# Mutations in a minibinder against an Actinomyces DUF3800 protein

The target was a DUF3800 domain-containing protein from Actinomyces. Its site combined a partly hydrophobic helical surface with neighboring loops and strands bearing charged side chains and accessible backbone groups.

Target sequence: MGRVAYGDESVRRSGVSESVYFLGTYIADEDQSDLADALSVYVRQGGKLHWRDHTPRTKRAVCETISEHNAKYLVVAASPIPEGKGEERARQQALHCLSVMLEGDFGVDSLILERRQQTQDEKDKRTIALAQRNKVLTSGFRLTHRFGHEDKHLWVPDQVIGALGDHWAGSDAGDNWSMIADRVWVERIDPRR

Starting 90-residue minibinder: GPVTEEELRAFIAEIAEYEREFERLKDDPGAEDQLDRLYLRIRKLLLAVLKRFVDDDNPELQALYQRVAELFHEVVRVLRRMGWKGRKRQ

Computed backbone of the complex, before any changes:
Amino acid sequence: MGRVAYGDESVRRSGVSESVYFLGTYIADEDQSDLADALSVYVRQGGKLHWRDHTPRTKRAVCETISEHNAKYLVVAASPIPEGKGEERARQQALHCLSVMLEGDFGVDSLILERRQQTQDEKDKRTIALAQRNKVLTSGFRLTHRFGHEDKHLWVPDQVIGALGDHWAGSDAGDNWSMIADRVWVERIDPRR
Amino acid sequence: GPVTEEELRAFIAEIAEYEREFERLKDDPGAEDQLDRLYLRIRKLLLAVLKRFVDDDNPELQALYQRVAELFHEVVRVLRRMGWKGRKRQ
């Protein structure tokens, strides 16, 4: 029985020496099914949970909540982002690396990403299919896209890559990253060419 | 750009080195740490070959991609038999 991972992406261009594409996942555990519920208390009325909307106090509280759960997180940081259509190229390389690590290192067989435009979601599917045709990923590895409002588990990776992004940019005044770093695997790749 | 003969030879030499290392280690019950480090090197090679393969639909690159994947899965299988729970965070 495989585990499920929930993923989100972000791009950081300001405050960093080189642009970076983050693709990060929350690897759900049976024992930690309530993390998304625990984080929902920080949602403003009628909205979703977004790291960028948090005050410094809320950022710290979110990271404290995450630190109280045993979940694991895997982030691929693709830097620098190539010119031209470089974000999508960075994403697809990050997705390949992420999926290989999820299946191999963490025993994940289901990855759920936040839905983008249909043509963009199809590119994600082609990356996975290519890896499966070449036996890099097993045929049992599944990629699914969901809207963020349909599944609050998708809010969790946003918080983790937000905290990592602040740390990466040197703008983590509250040192929130140190509270969660011990459960986050970060893999850096160079997506140029 | 198309893969060069030099790039292909480098990939072949690298995977062959990892295959020899795996053969030496696969039956050694004390080799978990060494196999864990080999796993990391193989994973990095897998991405490197992928990056060339997606830009150059070359049968030799595809064969290398599949060959690296085969070794990758063999190493994971052996590690899991030894009780490996995935790489530890550094």

All structures were predicted, and effects on binding were judged by computation rather than measured. Each round mutated the incumbent, the best design so far, and mutations were carried forward only if the variant outperformed it.

## Round 1: p.Tyr39Asn/p.Arg43Tyr

The p.Tyr39Asn/p.Arg43Tyr variant roughly matched the starting design in silico. In binder helix 2, Tyr39 had hydrogen-bonded to target Asp105, which the shorter Asn39 hardly reached. Tyr43 gave up arginine's salt bridges to target Asp105 and Glu187 but hydrogen-bonded to His96 and the Cys97 backbone. These bonds, and a new salt bridge from binder Arg87 to target Asp105, may have offset the losses.

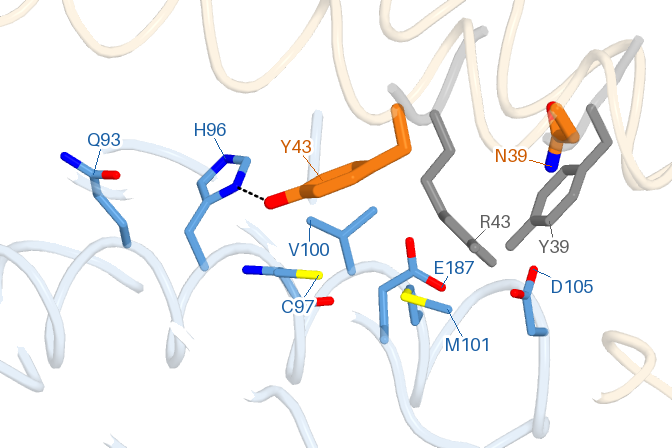
Mutations p.Tyr39Asn/p.Arg43Tyr, with old side chains in gray, new ones in orange and target residues, including His96, Asp105 and Glu187, in blue. Only one of the repeated predictions is pictured each time, with dashes for its possible hydrogen bonds; the text follows the consensus of the predictions, so the two can differ.

## Round 2: p.Arg87Pro

The p.Arg87Pro variant outperformed the starting design in silico and became the incumbent. In the binder's C-terminal loop, a backbone hydrogen bond to target Trp185 gave way to proline packing against target Asp105. Binder Tyr39 also gained contact with target Gly104, and binder Arg89 bonded to the target Val184 backbone. Proline restricts backbone motion and may have helped position the loop.

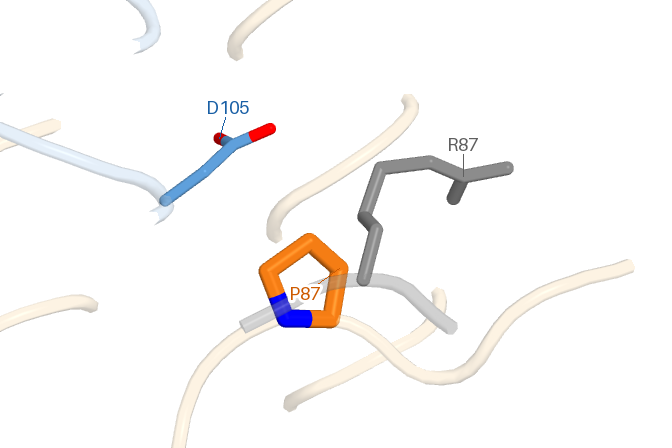
Mutation p.Arg87Pro beside target Asp105.

## Round 3: p.Gly1Arg/p.Glu14Arg/p.Glu60Arg

With p.Gly1Arg/p.Glu14Arg/p.Glu60Arg, the design underperformed by a wide margin in silico. These positions, at the N-terminus and in helices 1 and 3, had no persistent target contact before or after. Elsewhere, binder Tyr39, Leu47 and Lys51 lost interactions with target Gly104, Val100 and Arg193, respectively. The added positive charge might have mattered, but local contacts did not explain the drop.

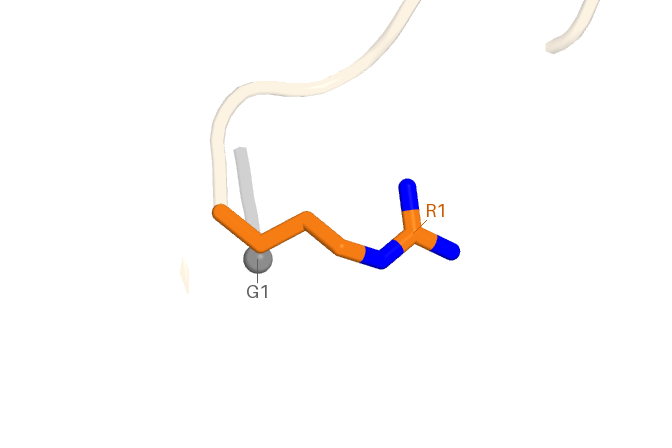
Mutation p.Gly1Arg, with the old binder laid onto the new pose and no target residue near enough to draw.

## Round 4: p.Leu50Thr/p.Tyr65Leu/p.Pro87Asn

The p.Leu50Thr/p.Tyr65Leu/p.Pro87Asn combination was about level with the incumbent. In helix 2, Thr50 kept leucine's contact with target His96 and added a hydrogen bond. In helix 3, Leu65 lay against target Asn134 and Val136, as tyrosine had. Asn87 only grazed target Asp105, where proline had packed. Gains and losses here and elsewhere may have cancelled.

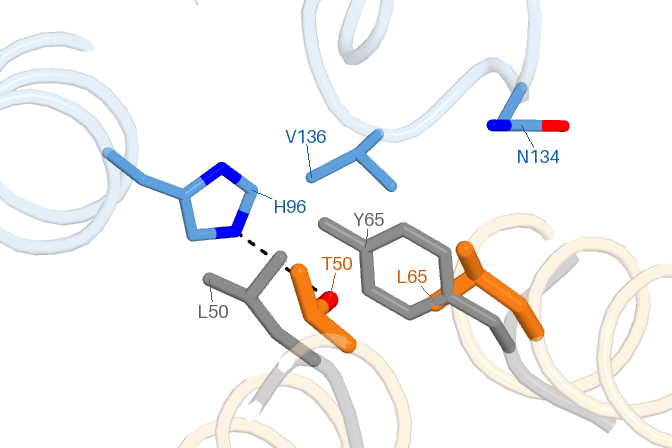
Mutations p.Leu50Thr/p.Tyr65Leu with target His96, Asn134 and Val136.

## Round 5: p.Leu50Asn/p.Phe72Asn/p.Arg89Tyr

The p.Leu50Asn/p.Phe72Asn/p.Arg89Tyr variant outperformed the incumbent in silico and replaced it. Asn50 added a hydrogen bond to target His96, while Asn72 in helix 3 lost phenylalanine's contact with target Val100. In the binder's loop, Tyr89 traded arginine's bonds to the target backbone for packing against Met101 and Asp105 and a hydrogen bond to the latter, still touching Trp185. No single mutation could be credited.

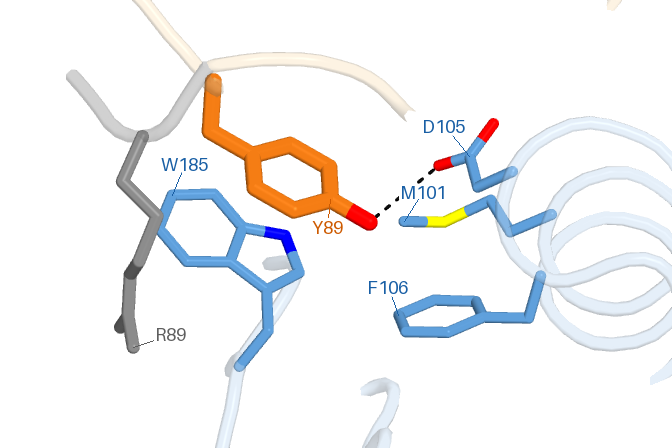
Mutation p.Arg89Tyr near target Met101, Asp105 and Trp185, with the old binder laid onto the new pose.

## Round 6: p.Asn50Leu

In silico, the reversion p.Asn50Leu greatly underperformed the incumbent. Asn50 had touched and hydrogen-bonded to target His96, whereas the variant could not be placed reliably. Loss of that bond may have contributed, but earlier designs had accommodated Leu50, so the effect apparently depended on the surrounding sequence.

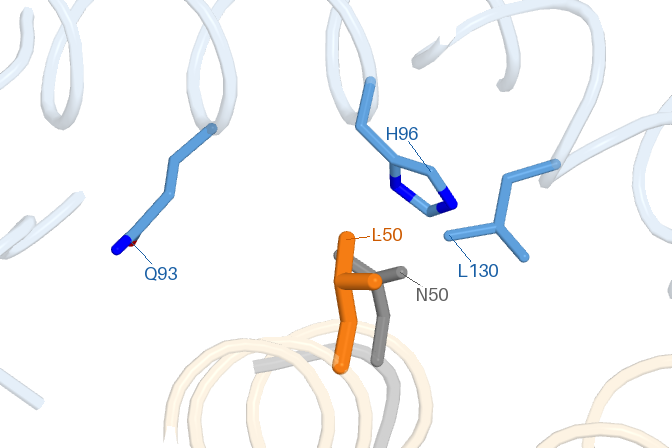
Mutation p.Asn50Leu with target Gln93, His96 and Leu130.

## Round 7: p.Tyr65Gln

The p.Tyr65Gln variant underperformed severely in silico. Binder Tyr65 had hydrogen-bonded to target His96 and rested against Asn134 and Val136; with glutamine, no dependable complex was predicted. Since leucine had been tolerated in round 4, the loss of hydrophobic surface seemed a likelier cause than the loss of the hydroxyl.

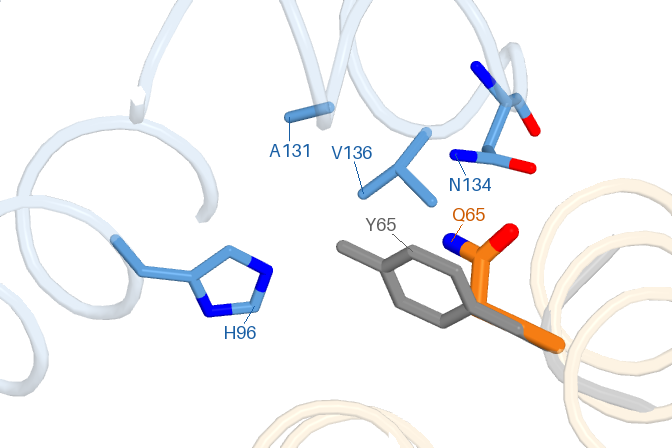
Mutation p.Tyr65Gln laid onto the earlier design's pose, near target His96, Asn134 and Val136.

## Round 8: p.Leu47Val/p.Ala69Leu/p.Arg80Met

Combining p.Leu47Val/p.Ala69Leu/p.Arg80Met gave a design that underperformed heavily in silico. Binder Leu47 in helix 2 had touched target Cys97. In helix 3, Ala69 had touched target Val136, and Arg80 had bonded to the target Gly104 backbone. Crowding by the larger Leu69 was plausible, but the variant's pose was uncertain and the mutations were not separated.

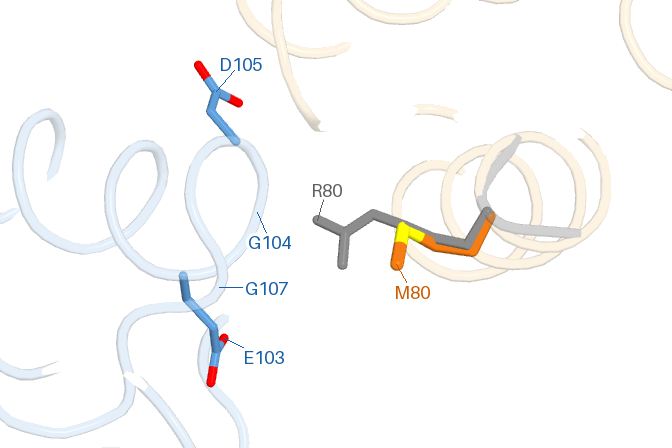
Mutation p.Arg80Met laid onto the earlier design's pose, near target Glu103, Gly104 and Asp105.

## Round 9: p.Lys51Tyr

The p.Lys51Tyr variant underperformed the incumbent in silico. From helix 2, Lys51 had hydrogen-bonded to the backbone of target Asp190 and Arg192. Tyrosine lay against target Pro191 and Arg193 without those bonds, suggesting that a flexible amine suited this exposed backbone better than a ring.

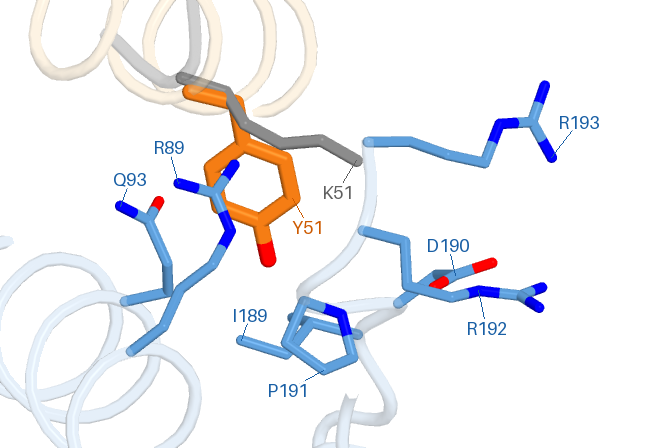
Mutation p.Lys51Tyr with target Gln93 and Ile189 through Arg193.

## Round 10: p.Phe53Gly

Carrying p.Phe53Gly, the binder underperformed greatly in silico. Removing the ring ended contact with target Leu130, and the salt bridge between binder Asp55 and target Arg89 also disappeared. Besides uncovering a hydrophobic patch, glycine may have loosened this end of helix 2.

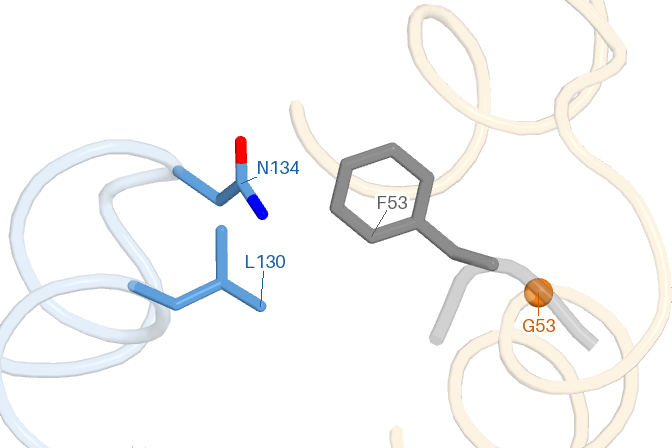
Mutation p.Phe53Gly with target Leu130 and Asn134.

## Round 11: p.Asn50Leu/p.Tyr65Leu

The p.Asn50Leu/p.Tyr65Leu pair outperformed the incumbent in silico and was carried forward. Both positions lost their hydrogen bonds to target His96. Leu50 packed against target His96 and Val136, Leu65 kept contact with Asn134 and Val136, and binder Tyr39 and Leu47 regained contact with target Gly104 and Val100, respectively.

This variant differed from that of round 6 only at position 65, so leucine there changed how a Leu50 design fared. The leucines may have fitted together around target Val136 better than leucine and the bulkier tyrosine did.

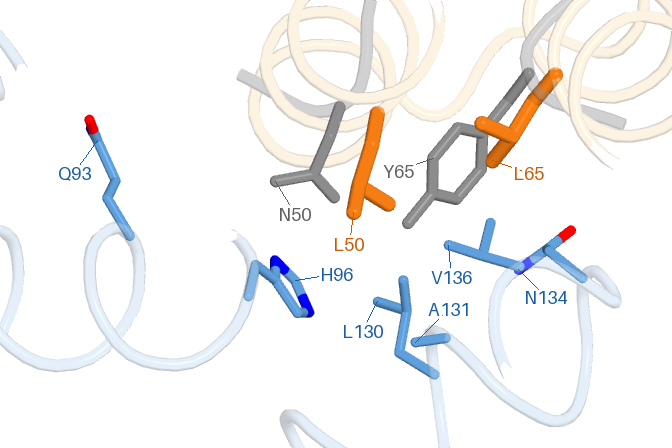
Mutations p.Asn50Leu/p.Tyr65Leu with target His96, Asn134 and Val136.

## Round 12: p.Arg43Asp/p.Ala69Ile/p.Tyr89Asn

The p.Arg43Asp/p.Ala69Ile/p.Tyr89Asn variant underperformed by a large margin in silico, and its placement was unreliable. Binder Arg43 had paired with target Asp105 and Glu187, which aspartate would be expected to repel. Isoleucine added bulk where Ala69 had met target Lys135 and Val136, and Asn89 lacked the ring that had contacted target Phe106 and Trp185. Any of these could have contributed.

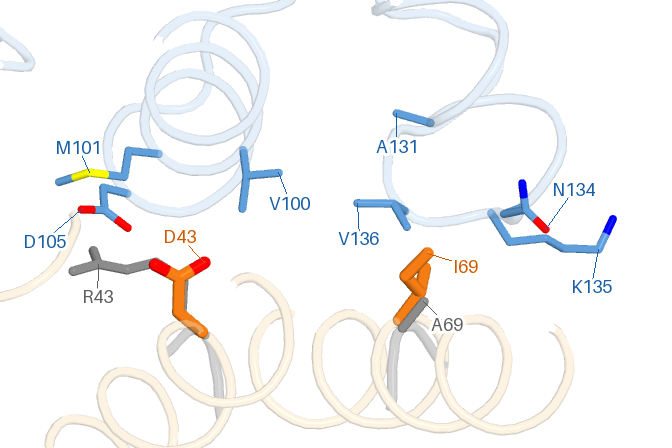
Mutations p.Arg43Asp/p.Ala69Ile laid onto the earlier design's pose, near target Val100, Asp105 and Val136.

## Round 13: p.Tyr39Phe

The p.Tyr39Phe mutation made little difference in silico and was not kept. Phenylalanine preserved packing against target Gly104 and Asp105 but lost the hydrogen bonds to Asp105, suggesting that the hydroxyl added little.

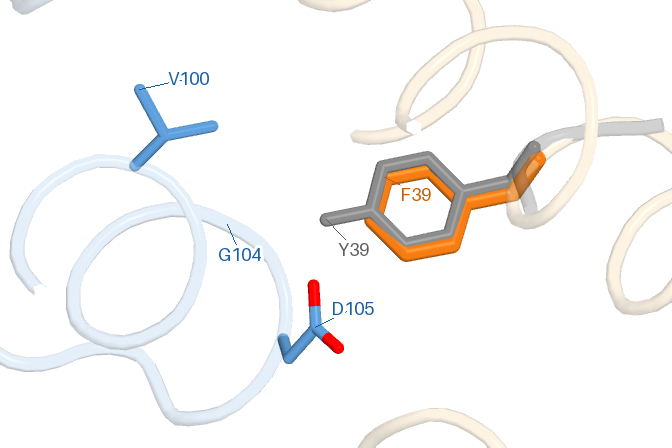
Mutation p.Tyr39Phe with target Val100, Gly104 and Asp105.

## Round 14: p.Tyr89Arg

The reversion p.Tyr89Arg performed on a par with the incumbent. Arginine lost tyrosine's interactions with target Asp105 and Phe106, stayed against Trp185 and bonded to the backbone of Asp182 and Val184. The binder's loop appeared to have alternative arrangements of similar value.

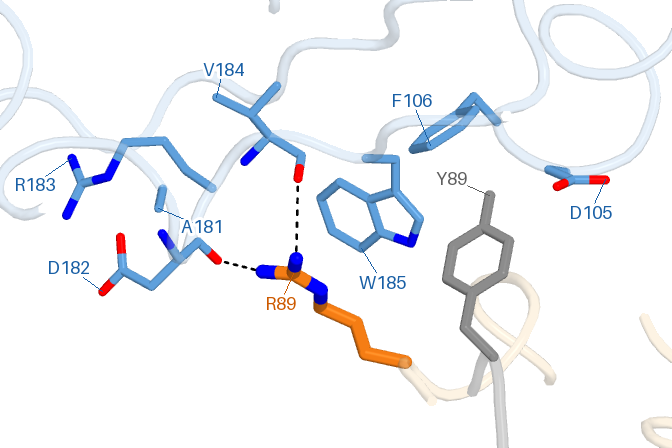
Mutation p.Tyr89Arg with target Asp105, Asp182, Val184 and Trp185.

## Round 15: p.Ile12Asp/p.Tyr39Phe

The p.Ile12Asp/p.Tyr39Phe variant was comparable to the incumbent in silico. Position 12 in helix 1 made no lasting target contact with either side chain. Phe39 again packed against target Gly104 and Asp105 without hydrogen bonds, so the added aspartate had no evident effect.

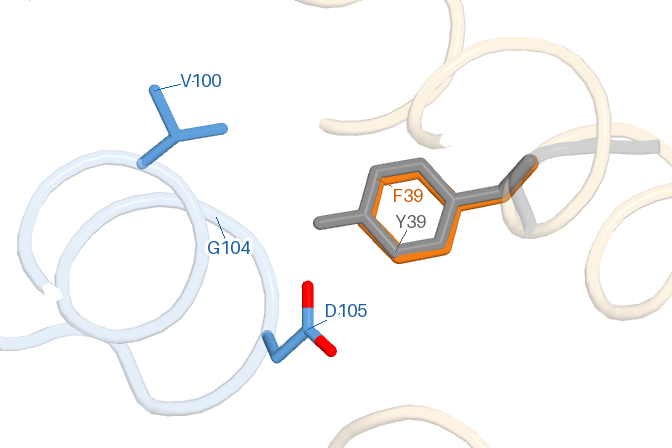
Mutation p.Tyr39Phe beside target Val100, Gly104 and Asp105.

## Round 16: p.Arg80Lys

With p.Arg80Lys, computed performance was essentially unchanged, and the incumbent stayed. Lysine kept the positive charge but lost arginine's hydrogen bond to the target Gly104 backbone, which therefore seemed dispensable.

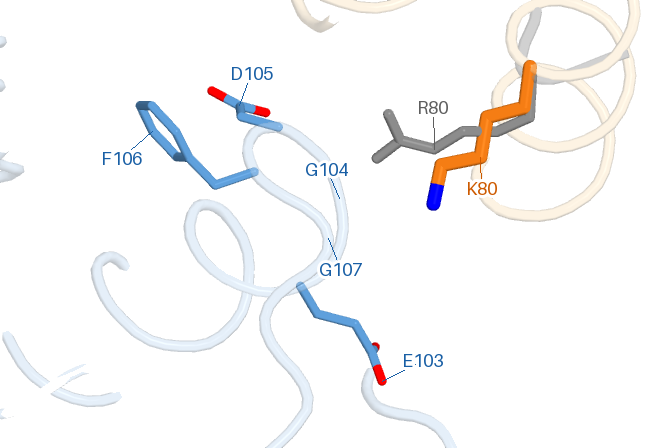
Mutation p.Arg80Lys with target Glu103 through Gly107.

## The best design and what the predictions favored

The round 11 design was best overall and far outperformed the start in silico. It carried p.Tyr65Leu/p.Phe72Asn/p.Arg87Pro/p.Arg89Tyr, position 50 having returned to leucine.

Final sequence: GPVTEEELRAFIAEIAEYEREFERLKDDPGAEDQLDRLYLRIRKLLLAVLKRFVDDDNPELQALLQRVAELNHEVVRVLRRMGWKGPKYQ

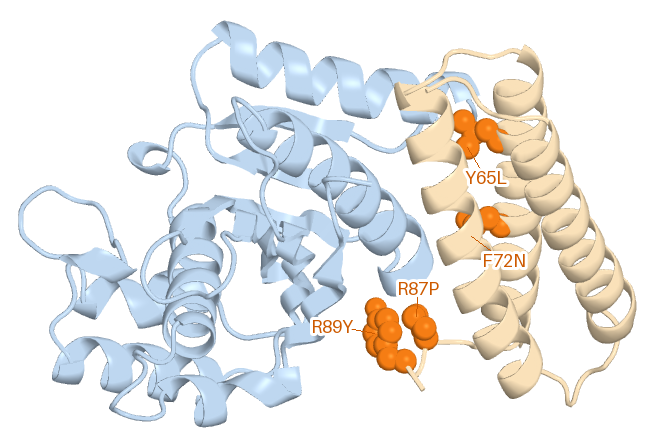
The final complex, with the target in pale blue, the binder in pale orange and side chains differing from the start as orange spheres.

The predictions favored a hydrophobic center on binder helices 2 and 3, with Leu46, Leu47, Leu50, Phe53 and Leu65 covering target His96, Val100, Leu130 and Val136. Positions 50 and 65 were best considered together, and paired leucines ranked highest. Around this center, the best design placed binder Arg43 against target Asp105 and Glu187, binder Lys51 against the target's C-terminal backbone and binder Asp55 against target Arg89. Binder Gln62, Gln66 and His73 hydrogen-bonded to target Asn134 through Val136, although these, like Leu46 and Asp55, were never varied.

Proline was favored over arginine at binder position 87, whereas position 39 accepted tyrosine or phenylalanine, 80 arginine or lysine, and 89 tyrosine or arginine. The predictions argued against tyrosine at 51, glycine at 53 and glutamine at 65, and against pairing Leu50 with Tyr65 once Asn72 and Tyr89 were present. On the weaker evidence of combined mutations, they also disfavored an acid at 43, bulk at 69 and several added arginines away from the interface.